# Designing a nanobody against an Actinomycetes anti-sigma factor

The target, an anti-sigma factor from an Actinomycetes bacterium (possibly one domain of it): MKTSTSASVDLALPLRKEYAQVLRLAVAGIASRLDFNWEQIEDIKLASEEAFLLVMQKKMDKNIHFNFLLRPDRIAVNVVNAHLGSFNMQSYEQKYSFFILTGLMDKVDVVPRNESYFDLKFVKKLY

The starting nanobody, numbered sequentially along its chain: QVQLVESGGGSVQAGGSLRLSCAASGSISSIKFMGWFRQAPGKEREGVAALIVSTGRAYYANSVKGRFTVSLDNAKNTVYLQMNSLKPEDTALYYCAAYTYYLDSGDPFDSSIYWGQGTQVTVSA

Folding the sequences together gives this model.
Amino acid sequence: MKTSTSASVDLALPLRKEYAQVLRLAVAGIASRLDFNWEQIEDIKLASEEAFLLVMQKKMDKNIHFNFLLRPDRIAVNVVNAHLGSFNMQSYEQKYSFFILTGLMDKVDVVPRNESYFDLKFVKKLY
Amino acid sequence: QVQLVESGGGSVQAGGSLRLSCAASGSISSIKFMGWFRQAPGKEREGVAALIVSTGRAYYANSVKGRFTVSLDNAKNTVYLQMNSLKPEDTALYYCAAYTYYLDSGDPFDSSIYWGQGTQVTVSA
């Protein structure tokens, strides 16, 4: 068993496109603590990268804060307190991105903290 | 910089089948996702199916699961949508879409979504 207890990893990155590669490497290392297969790890990497790009495109934050929660049967990828401004699902980009995210992950939640700040939560289950 | 050409649309009776094709050309190595969207008269464009190029995994809108299958022929750079057990509510203009997620540093809103011109699917009762 690669992990017998819950674990939490926090990662803060500059919101510049070159740090998306750092994110992908970090996600691969974190997710490999569980028995995900290669395709599942790729899904988690792609979903994390999509979240990174969504927040970066708003140009309201200089940094992004990821929190990864590992459980024996799942990983939760959280973007903490992202400044998304007025969140608008009418945009084709946001609709396409959301459609992609819900295909990659088992659960996708966008949770408002207030009018401008949100938590994004993506869950991938082993089974 | 990516060009998408759809084909295979047409008219069919309910219960019938159609196969849509979308050939991609240009800077295709940057494509991360390929998929299909549709727009019915008076409705907003909605996702139908998408394929993750790197893994070959496909996923579907709930309304088409079990009836539609998306696939990729890497040798031809062509994505297909096999549509079976068609219903009148599947009537729509179907668009092929290709998505790259890399932003150019000079264009922070660069939408790397490329769309075909659409192919009409009409399903009569």

All structures and effects below were computed by comparing predicted complexes, and none was measured.

## Phe33Leu, Tyr101Val and Phe109Arg

This variant had leucine in place of Phe33 (CDR1), valine in place of Tyr101 and arginine in place of Phe109 (both CDR3). On the target, Phe33 had touched Leu46 and Ile100, Tyr101 had touched Glu50 and Leu53, and Phe109 had touched Gln57.

Predicted binding was about the same, so the starting design remained the parent. Leu33 kept only target Ile100, Val101 kept only Leu53, and Arg109 found no steady partner. The lost contacts apparently contributed little in this setting.

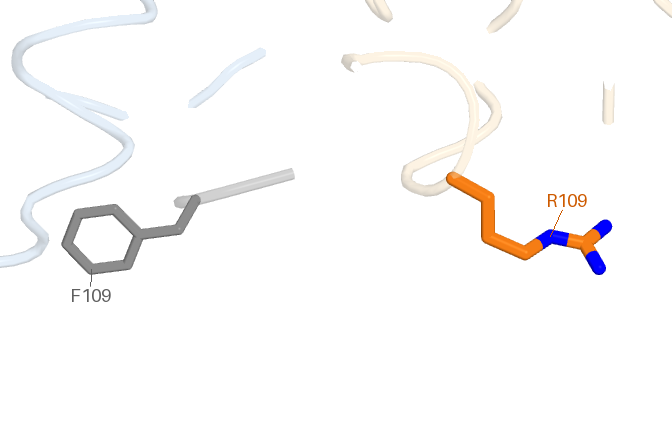
Arginine in place of Phe109, with the old binder overlaid on the new pose, old side chain gray, new orange, and no target residue (otherwise blue) near enough to draw. Throughout, dashed lines are the polar contacts of just the one model drawn; the text goes by what most predictions agree on, which may be fewer bonds.

## Ser54Asn and Arg57Ile

CDR2 received asparagine in place of Ser54, which had hydrogen-bonded to target Glu42, and isoleucine in place of Arg57, which had touched target Glu39 and formed a salt bridge with Asp43, near Lys124.

The variant looked like a far worse binder in prediction. The model could not place it reliably, leaving no contacts to interpret, though removing a positive charge from this acidic patch is a plausible cause.

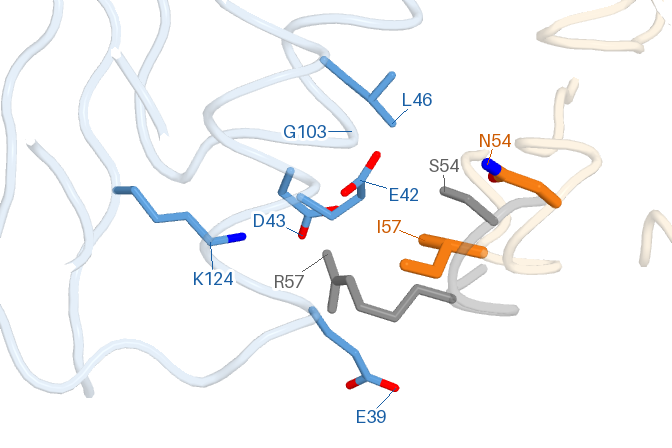
Ile57 and Asn54 with target Glu39, Glu42 and Asp43.

## Phe33Tyr and Tyr99Arg

Next came tyrosine in place of Phe33, beside target Leu46 and Ile100, and arginine in place of CDR3's Tyr99, which had rested against target Tyr96.

This binder was predicted to outbind the parent and replaced it. Tyr33 added a hydrogen bond to target Glu50 and contact with Tyr96. Arg99 still touched target Tyr96 while forming salt bridges with Glu50 and Glu93. Together they probably suited a surface that mixes hydrophobic and acidic groups.

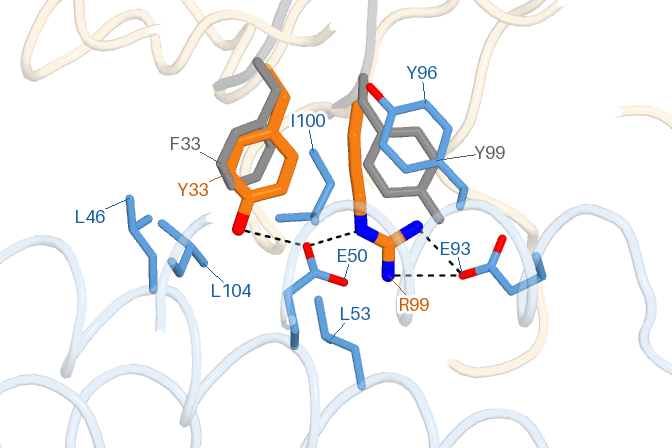
Tyr33 and Arg99 with target Leu46, Glu50, Glu93, Tyr96 and Ile100.

## Arg57Lys and Ser111Trp

The substitutions were lysine in place of Arg57, the partner of target Asp43, and tryptophan in place of CDR3's Ser111, which had hydrogen-bonded to target Glu93.

Predicted affinity fell. Lys57 preserved the salt bridge, while Trp111 traded its predecessor's hydrogen bond for contact with target Leu53. That trade may have been costly, although lysine's more limited hydrogen bonding could also have mattered.

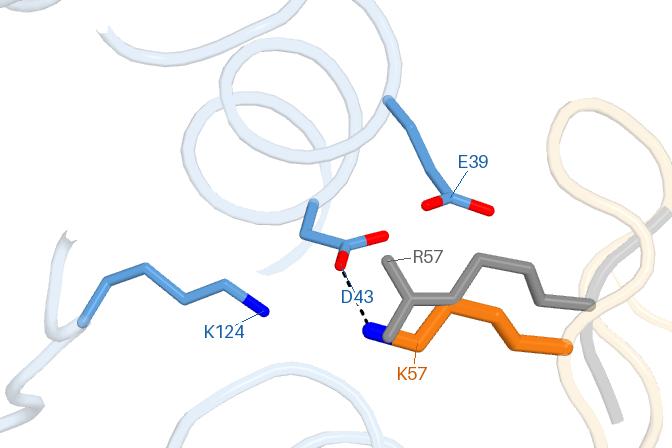
Lysine in place of Arg57, with target Glu39, Asp43 and Lys124.

## Tyr59His and Phe109Leu

This variant carried histidine in place of CDR2's Tyr59, which had touched target Gly103 and hydrogen-bonded to its backbone, and leucine in place of Phe109, by now without a steady partner.

In simulations it was predicted to bind far more favorably, and it became the parent. His59 packed against and hydrogen-bonded to target Phe99, Thr102 and Gly103, and binder Arg57 gained a bond to that glycine's backbone. Leu109 stayed unengaged. The compact polar ring probably fitted this stretch of helix better, though it was not tested alone.

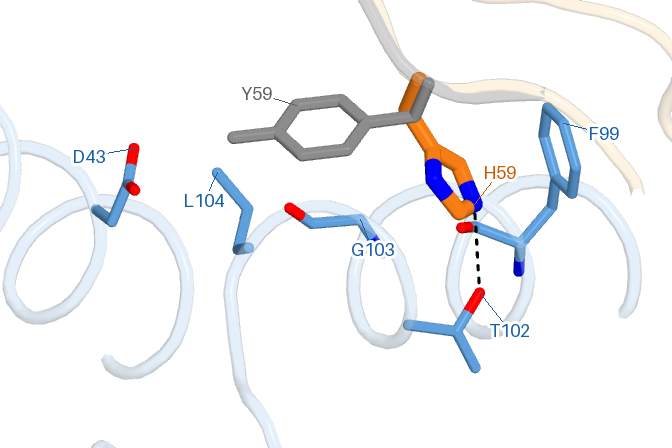
Histidine in place of Tyr59, with target Phe99, Thr102 and Gly103.

## Ala50Pro and Tyr101Arg

Here proline went in place of CDR2's Ala50, which had touched target Phe99, and arginine in place of Tyr101, which had touched target Arg24 and hydrogen-bonded to Glu49.

The model indicated that the nanobody would bind far worse. Pro50 added contact with target Ile100, but Arg101 had no stable contact, and binder residues 57, 59 and 99 each lost a hydrogen bond. Proline may have distorted its strand, compounding the loss of the tyrosine.

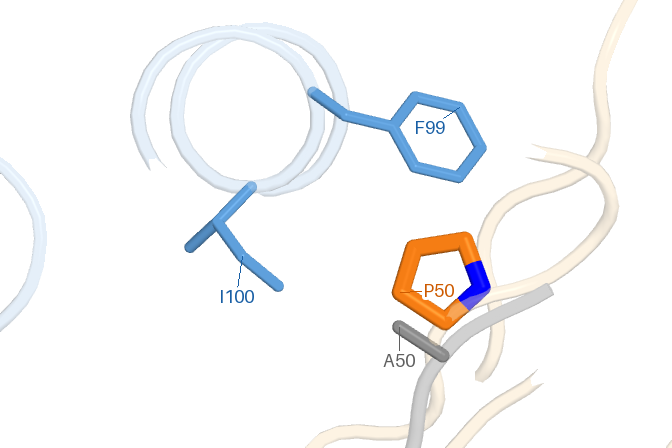
Proline in place of Ala50, with target Phe99 and Ile100.

## His59Tyr and Tyr101Glu

Tyrosine returned in place of His59, which had bonded to target Phe99, Thr102 and Gly103. Glutamate went in place of Tyr101, the neighbor of target Arg24 and Glu49.

Computed binding was weaker than the parent's. Tyr59 touched target Gly103 and Leu104 without histidine's hydrogen bonds. Glu101 made no lasting contact, perhaps repelled by target Glu49 and Glu50.

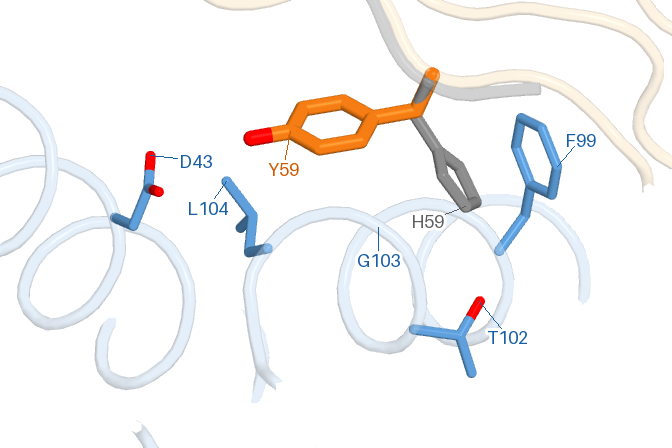
Tyrosine in place of His59, with target Phe99, Thr102, Gly103 and Leu104.

## Tyr33Phe and Asp110Leu

Phenylalanine in place of Tyr33 removed the hydroxyl that had bonded to target Glu50. It came with leucine in place of Asp110, a CDR3 residue lacking steady contacts.

The variant looked neither better nor worse in the model and was not kept. Phe33 retained target Leu46, Tyr96 and Ile100 and added Leu104, while Leu110 reached target Lys59. The hydroxyl seemed dispensable, unless the new packing compensated.

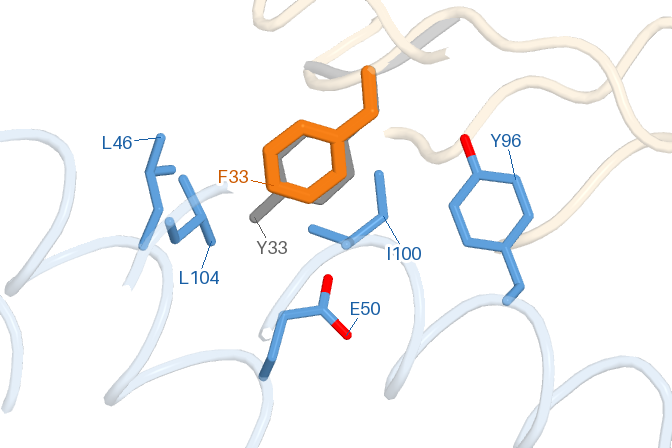
Phenylalanine in place of Tyr33, with target Leu46, Glu50, Tyr96, Ile100 and Leu104.

## Pro108Arg and Asp110Tyr

CDR3 took arginine in place of Pro108, which had only grazed target Lys17, and tyrosine in place of the unengaged Asp110.

This binder was predicted to underperform the parent. Neither new residue held a contact, and binder Lys32 and Tyr33 lost their bonds to target Glu50. The cause was unclear, though removing proline may have loosened the loop.

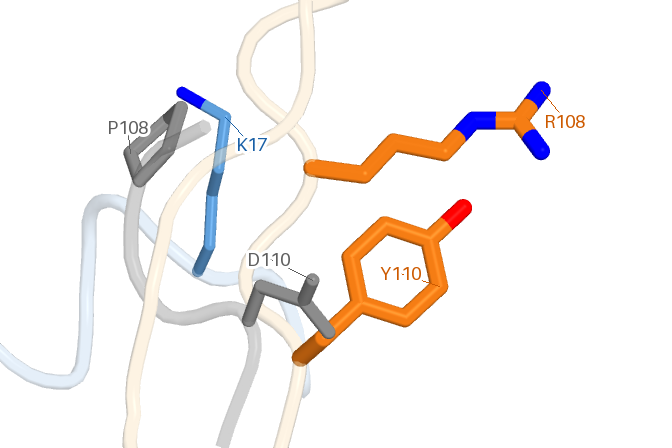
Arg108 and Tyr110 with target Lys17.

## His59Tyr, Leu103Tyr and Ile113Val

Tyrosine in place of His59, again at target Phe99, Thr102 and Gly103, was combined with two CDR3 substitutions. These were tyrosine in place of Leu103, which had brushed target Gln21 and Arg24, and valine in place of Ile113, which had touched target Glu93 and Tyr96.

Modelled affinity dropped. Val113 kept both partners and Tyr103 reached target Leu53, but Tyr59 touched only Gly103. Losing histidine's hydrogen bonds was again a likely contributor.

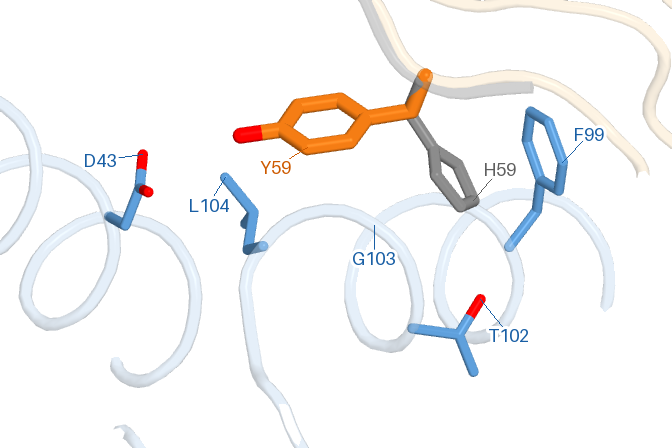
Tyrosine in place of His59, with target Phe99, Thr102 and Gly103.

## Tyr33Leu and His59Thr

This variant had leucine in place of Tyr33, which had spanned target Leu46, Glu50, Tyr96 and Ile100, and threonine in place of the hydrogen-bonding His59.

It was predicted to bind less favorably than the parent. Leu33 reached only target Ile100, and Thr59 touched target Phe99 and Gly103 without bonding to them. Binder Lys32 also lost both its salt bridges. Threonine was probably too short to stand in for histidine.

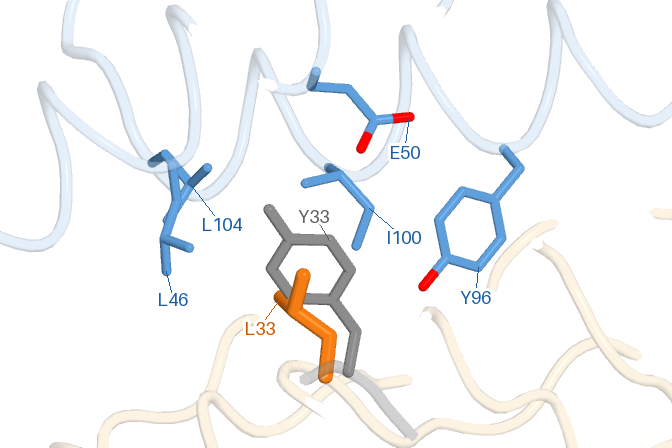
Leucine in place of Tyr33, with target Leu46, Glu50, Tyr96 and Ile100.

## Ile52Val and Arg57Trp

CDR2 received valine in place of Ile52, which had packed against target Leu104, and tryptophan in place of Arg57, which had bonded to target Asp43 and the Gly103 backbone.

The prediction was that it would bind far worse. Val52 made only glancing contact with target Leu46 and Leu104. Trp57 lay against target Glu39 and Gly103 but made neither of arginine's bonds, suggesting that bulk was no substitute for charge here.

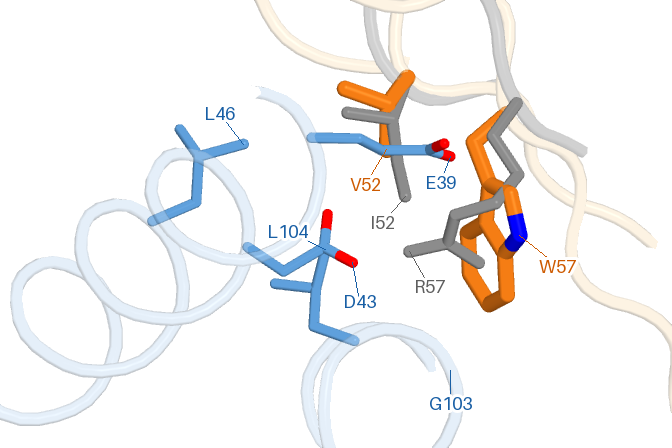
Trp57 and Val52 with target Glu39, Asp43, Leu46, Gly103 and Leu104.

## Lys32Arg, Tyr33Ile and Thr55Tyr

CDR1 took arginine in place of Lys32, which had paired with target Glu49 and Glu50, and isoleucine in place of Tyr33, which had spanned target Leu46, Glu50, Tyr96 and Ile100. CDR2 took tyrosine in place of Thr55, beside target Trp38, Glu39 and Glu42.

Predicted binding was stronger, and this became the parent. Tyr55 kept threonine's partners and added hydrogen bonds to target Asp43 and the Glu39 backbone. Arg32 lay against target Leu46, and Ile33 against Ile100 and Leu104. Tyrosine's longer reach and the rearranged packing may have outweighed the lost salt bridges.

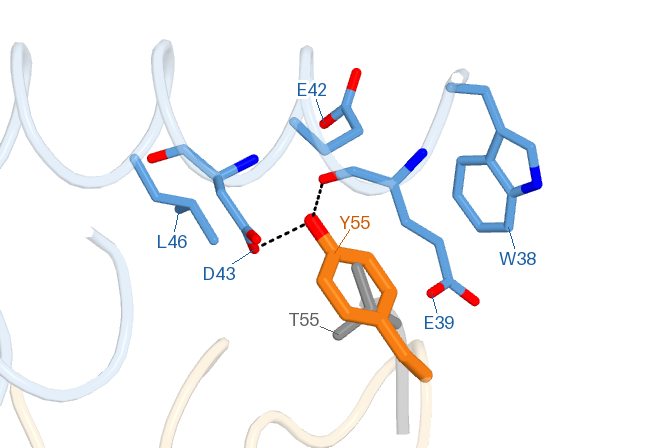
Tyrosine in place of Thr55, with target Trp38, Glu39, Glu42 and Asp43.

## Tyr55Met and Tyr102Trp

Methionine went in place of Tyr55, the partner of target Glu39 and Asp43. Tryptophan went in place of CDR3's Tyr102, which had touched target Lys17, Ala20, Leu53 and Met56 and bonded through its backbone to Arg24.

The variant looked like a worse binder in the model. Met55 preserved the packing but not the hydrogen bonds, and Trp102 kept only target Lys17 and Ala20, perhaps being too large to sit as tyrosine had.

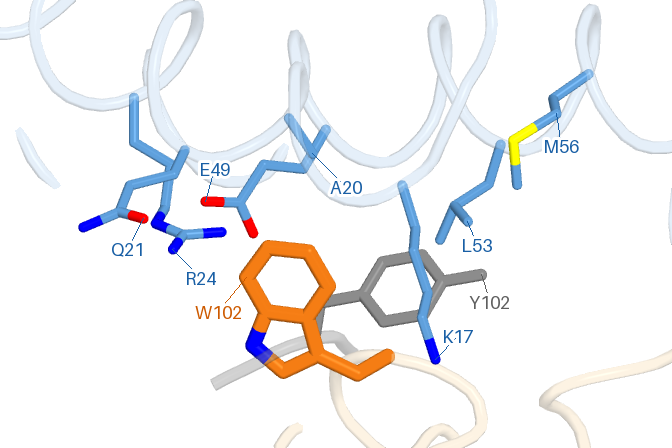
Tryptophan in place of Tyr102, with target Lys17, Ala20, Arg24, Leu53 and Met56.

## Ile52Met, His59Arg and Leu103Met

This variant had methionine in place of Ile52 (against target Leu104), arginine in place of His59 (against target Phe99, Thr102 and Gly103) and methionine in place of Leu103 (grazing target Arg24).

It was predicted to fall short of the parent. Yet Met52 added target Leu46 and Ile100, Arg59 bonded to target Phe99 and Thr102, and Met103 brushed target Gln57. These contacts did not explain the decline, though ordering three flexible side chains may have carried a cost.

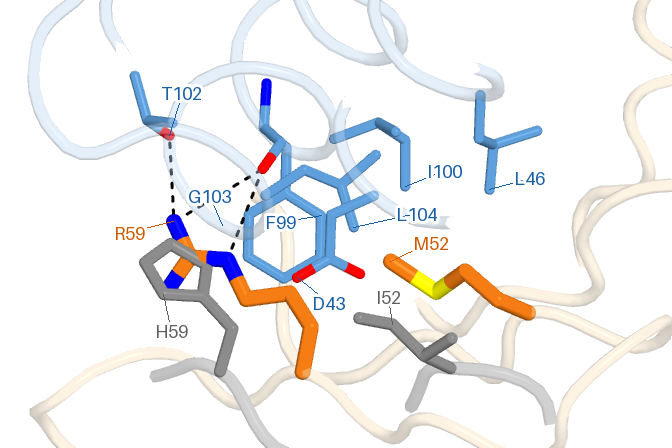
Arg59 and Met52 with target Leu46, Phe99, Ile100, Thr102 and Leu104.

## Ile33Tyr and Tyr101Gln

Tyrosine returned in place of Ile33, which had touched target Ile100 and Leu104. Glutamine went in place of Tyr101, which had covered target Leu46, Glu49 and Leu53 and hydrogen-bonded to Glu50.

Computed affinity fell sharply. Tyr33 touched target Leu46 and Ile100, but Gln101 held no contact, and binder Tyr102 lost target Arg24 and Met56. Since earlier parents had accommodated Tyr33, losing the ring at 101 was the likelier cause.

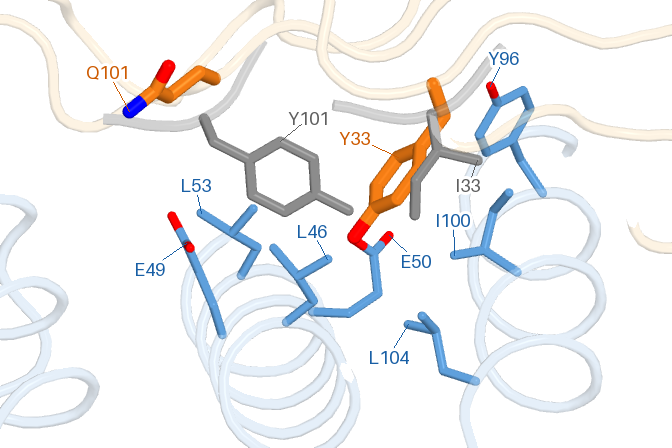
Tyr33 and Gln101 with target Leu46, Glu49, Glu50, Leu53 and Ile100.

## Asp104Leu and Gly106Arg

CDR3 took leucine in place of Asp104, which had bonded to target Gln21 and formed a salt bridge with Arg24, and arginine in place of Gly106, which had skimmed target Lys17 and Gln21.

In simulations the variant was predicted to bind about as favorably as the parent, which was retained. Neither new residue engaged the target consistently, so that salt bridge probably contributed little.

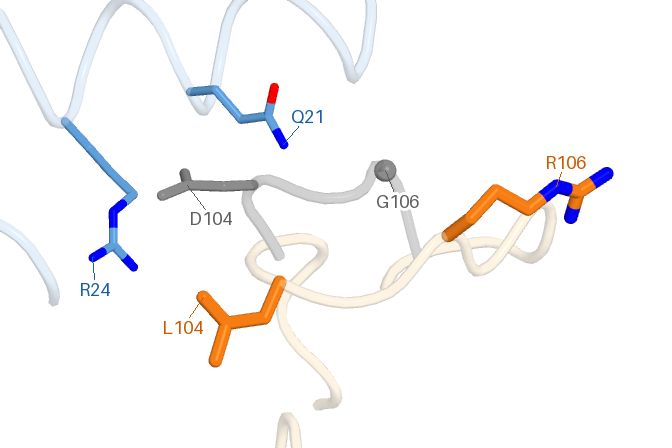
Leu104 and Arg106 with target Gln21 and Arg24.

## What the predictions favor against this target

The best design carried Arg32, Ile33, Tyr55, His59, Arg99 and Leu109, and was predicted to bind far better than the start: QVQLVESGGGSVQAGGSLRLSCAASGSISSIRIMGWFRQAPGKEREGVAALIVSYGRAHYANSVKGRFTVSLDNAKNTVYLQMNSLKPEDTALYYCAARTYYLDSGDPLDSSIYWGQGTQVTVSA

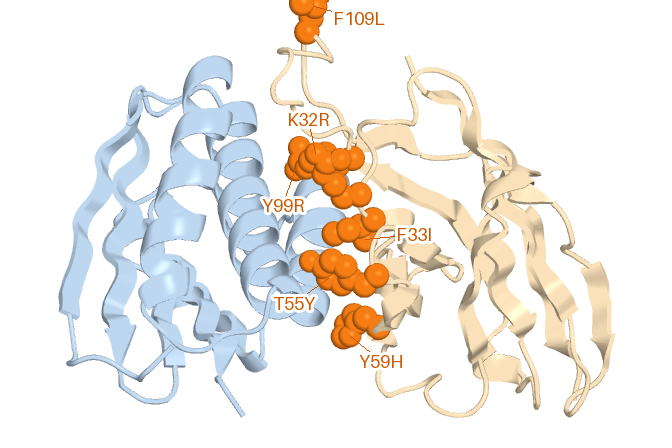
The final complex, with the target pale blue, the binder pale orange and side chains that differ from the start as orange spheres.

The predictions favored a binder that combined packing with hydrogen bonds along the target's helices. In CDR2, that meant Tyr55 and Arg57 at the acidic patch around target Glu39 and Asp43, and compact, polar His59 against target Phe99, Thr102 and Gly103. In CDR3, it meant positively charged Arg99 at target Glu50 and Tyr96, with Tyr101 and Tyr102 covering the surface around target Leu53. Hydrophobic Ile33 and Ile52 met target Leu104, although position 33 also accommodated aromatic rings. The unchanged framework residues Phe37, Arg45 and Trp115 lay against the target's aromatic Tyr92, Tyr96 and Phe99.

Substitutions were always combined, so individual credit remained an inference. Still, the predictions argued against replacing Arg57 or His59, putting arginine, glutamate or glutamine at 101, or introducing proline at 50. Binder positions 104, 106 and 109 looked more permissive.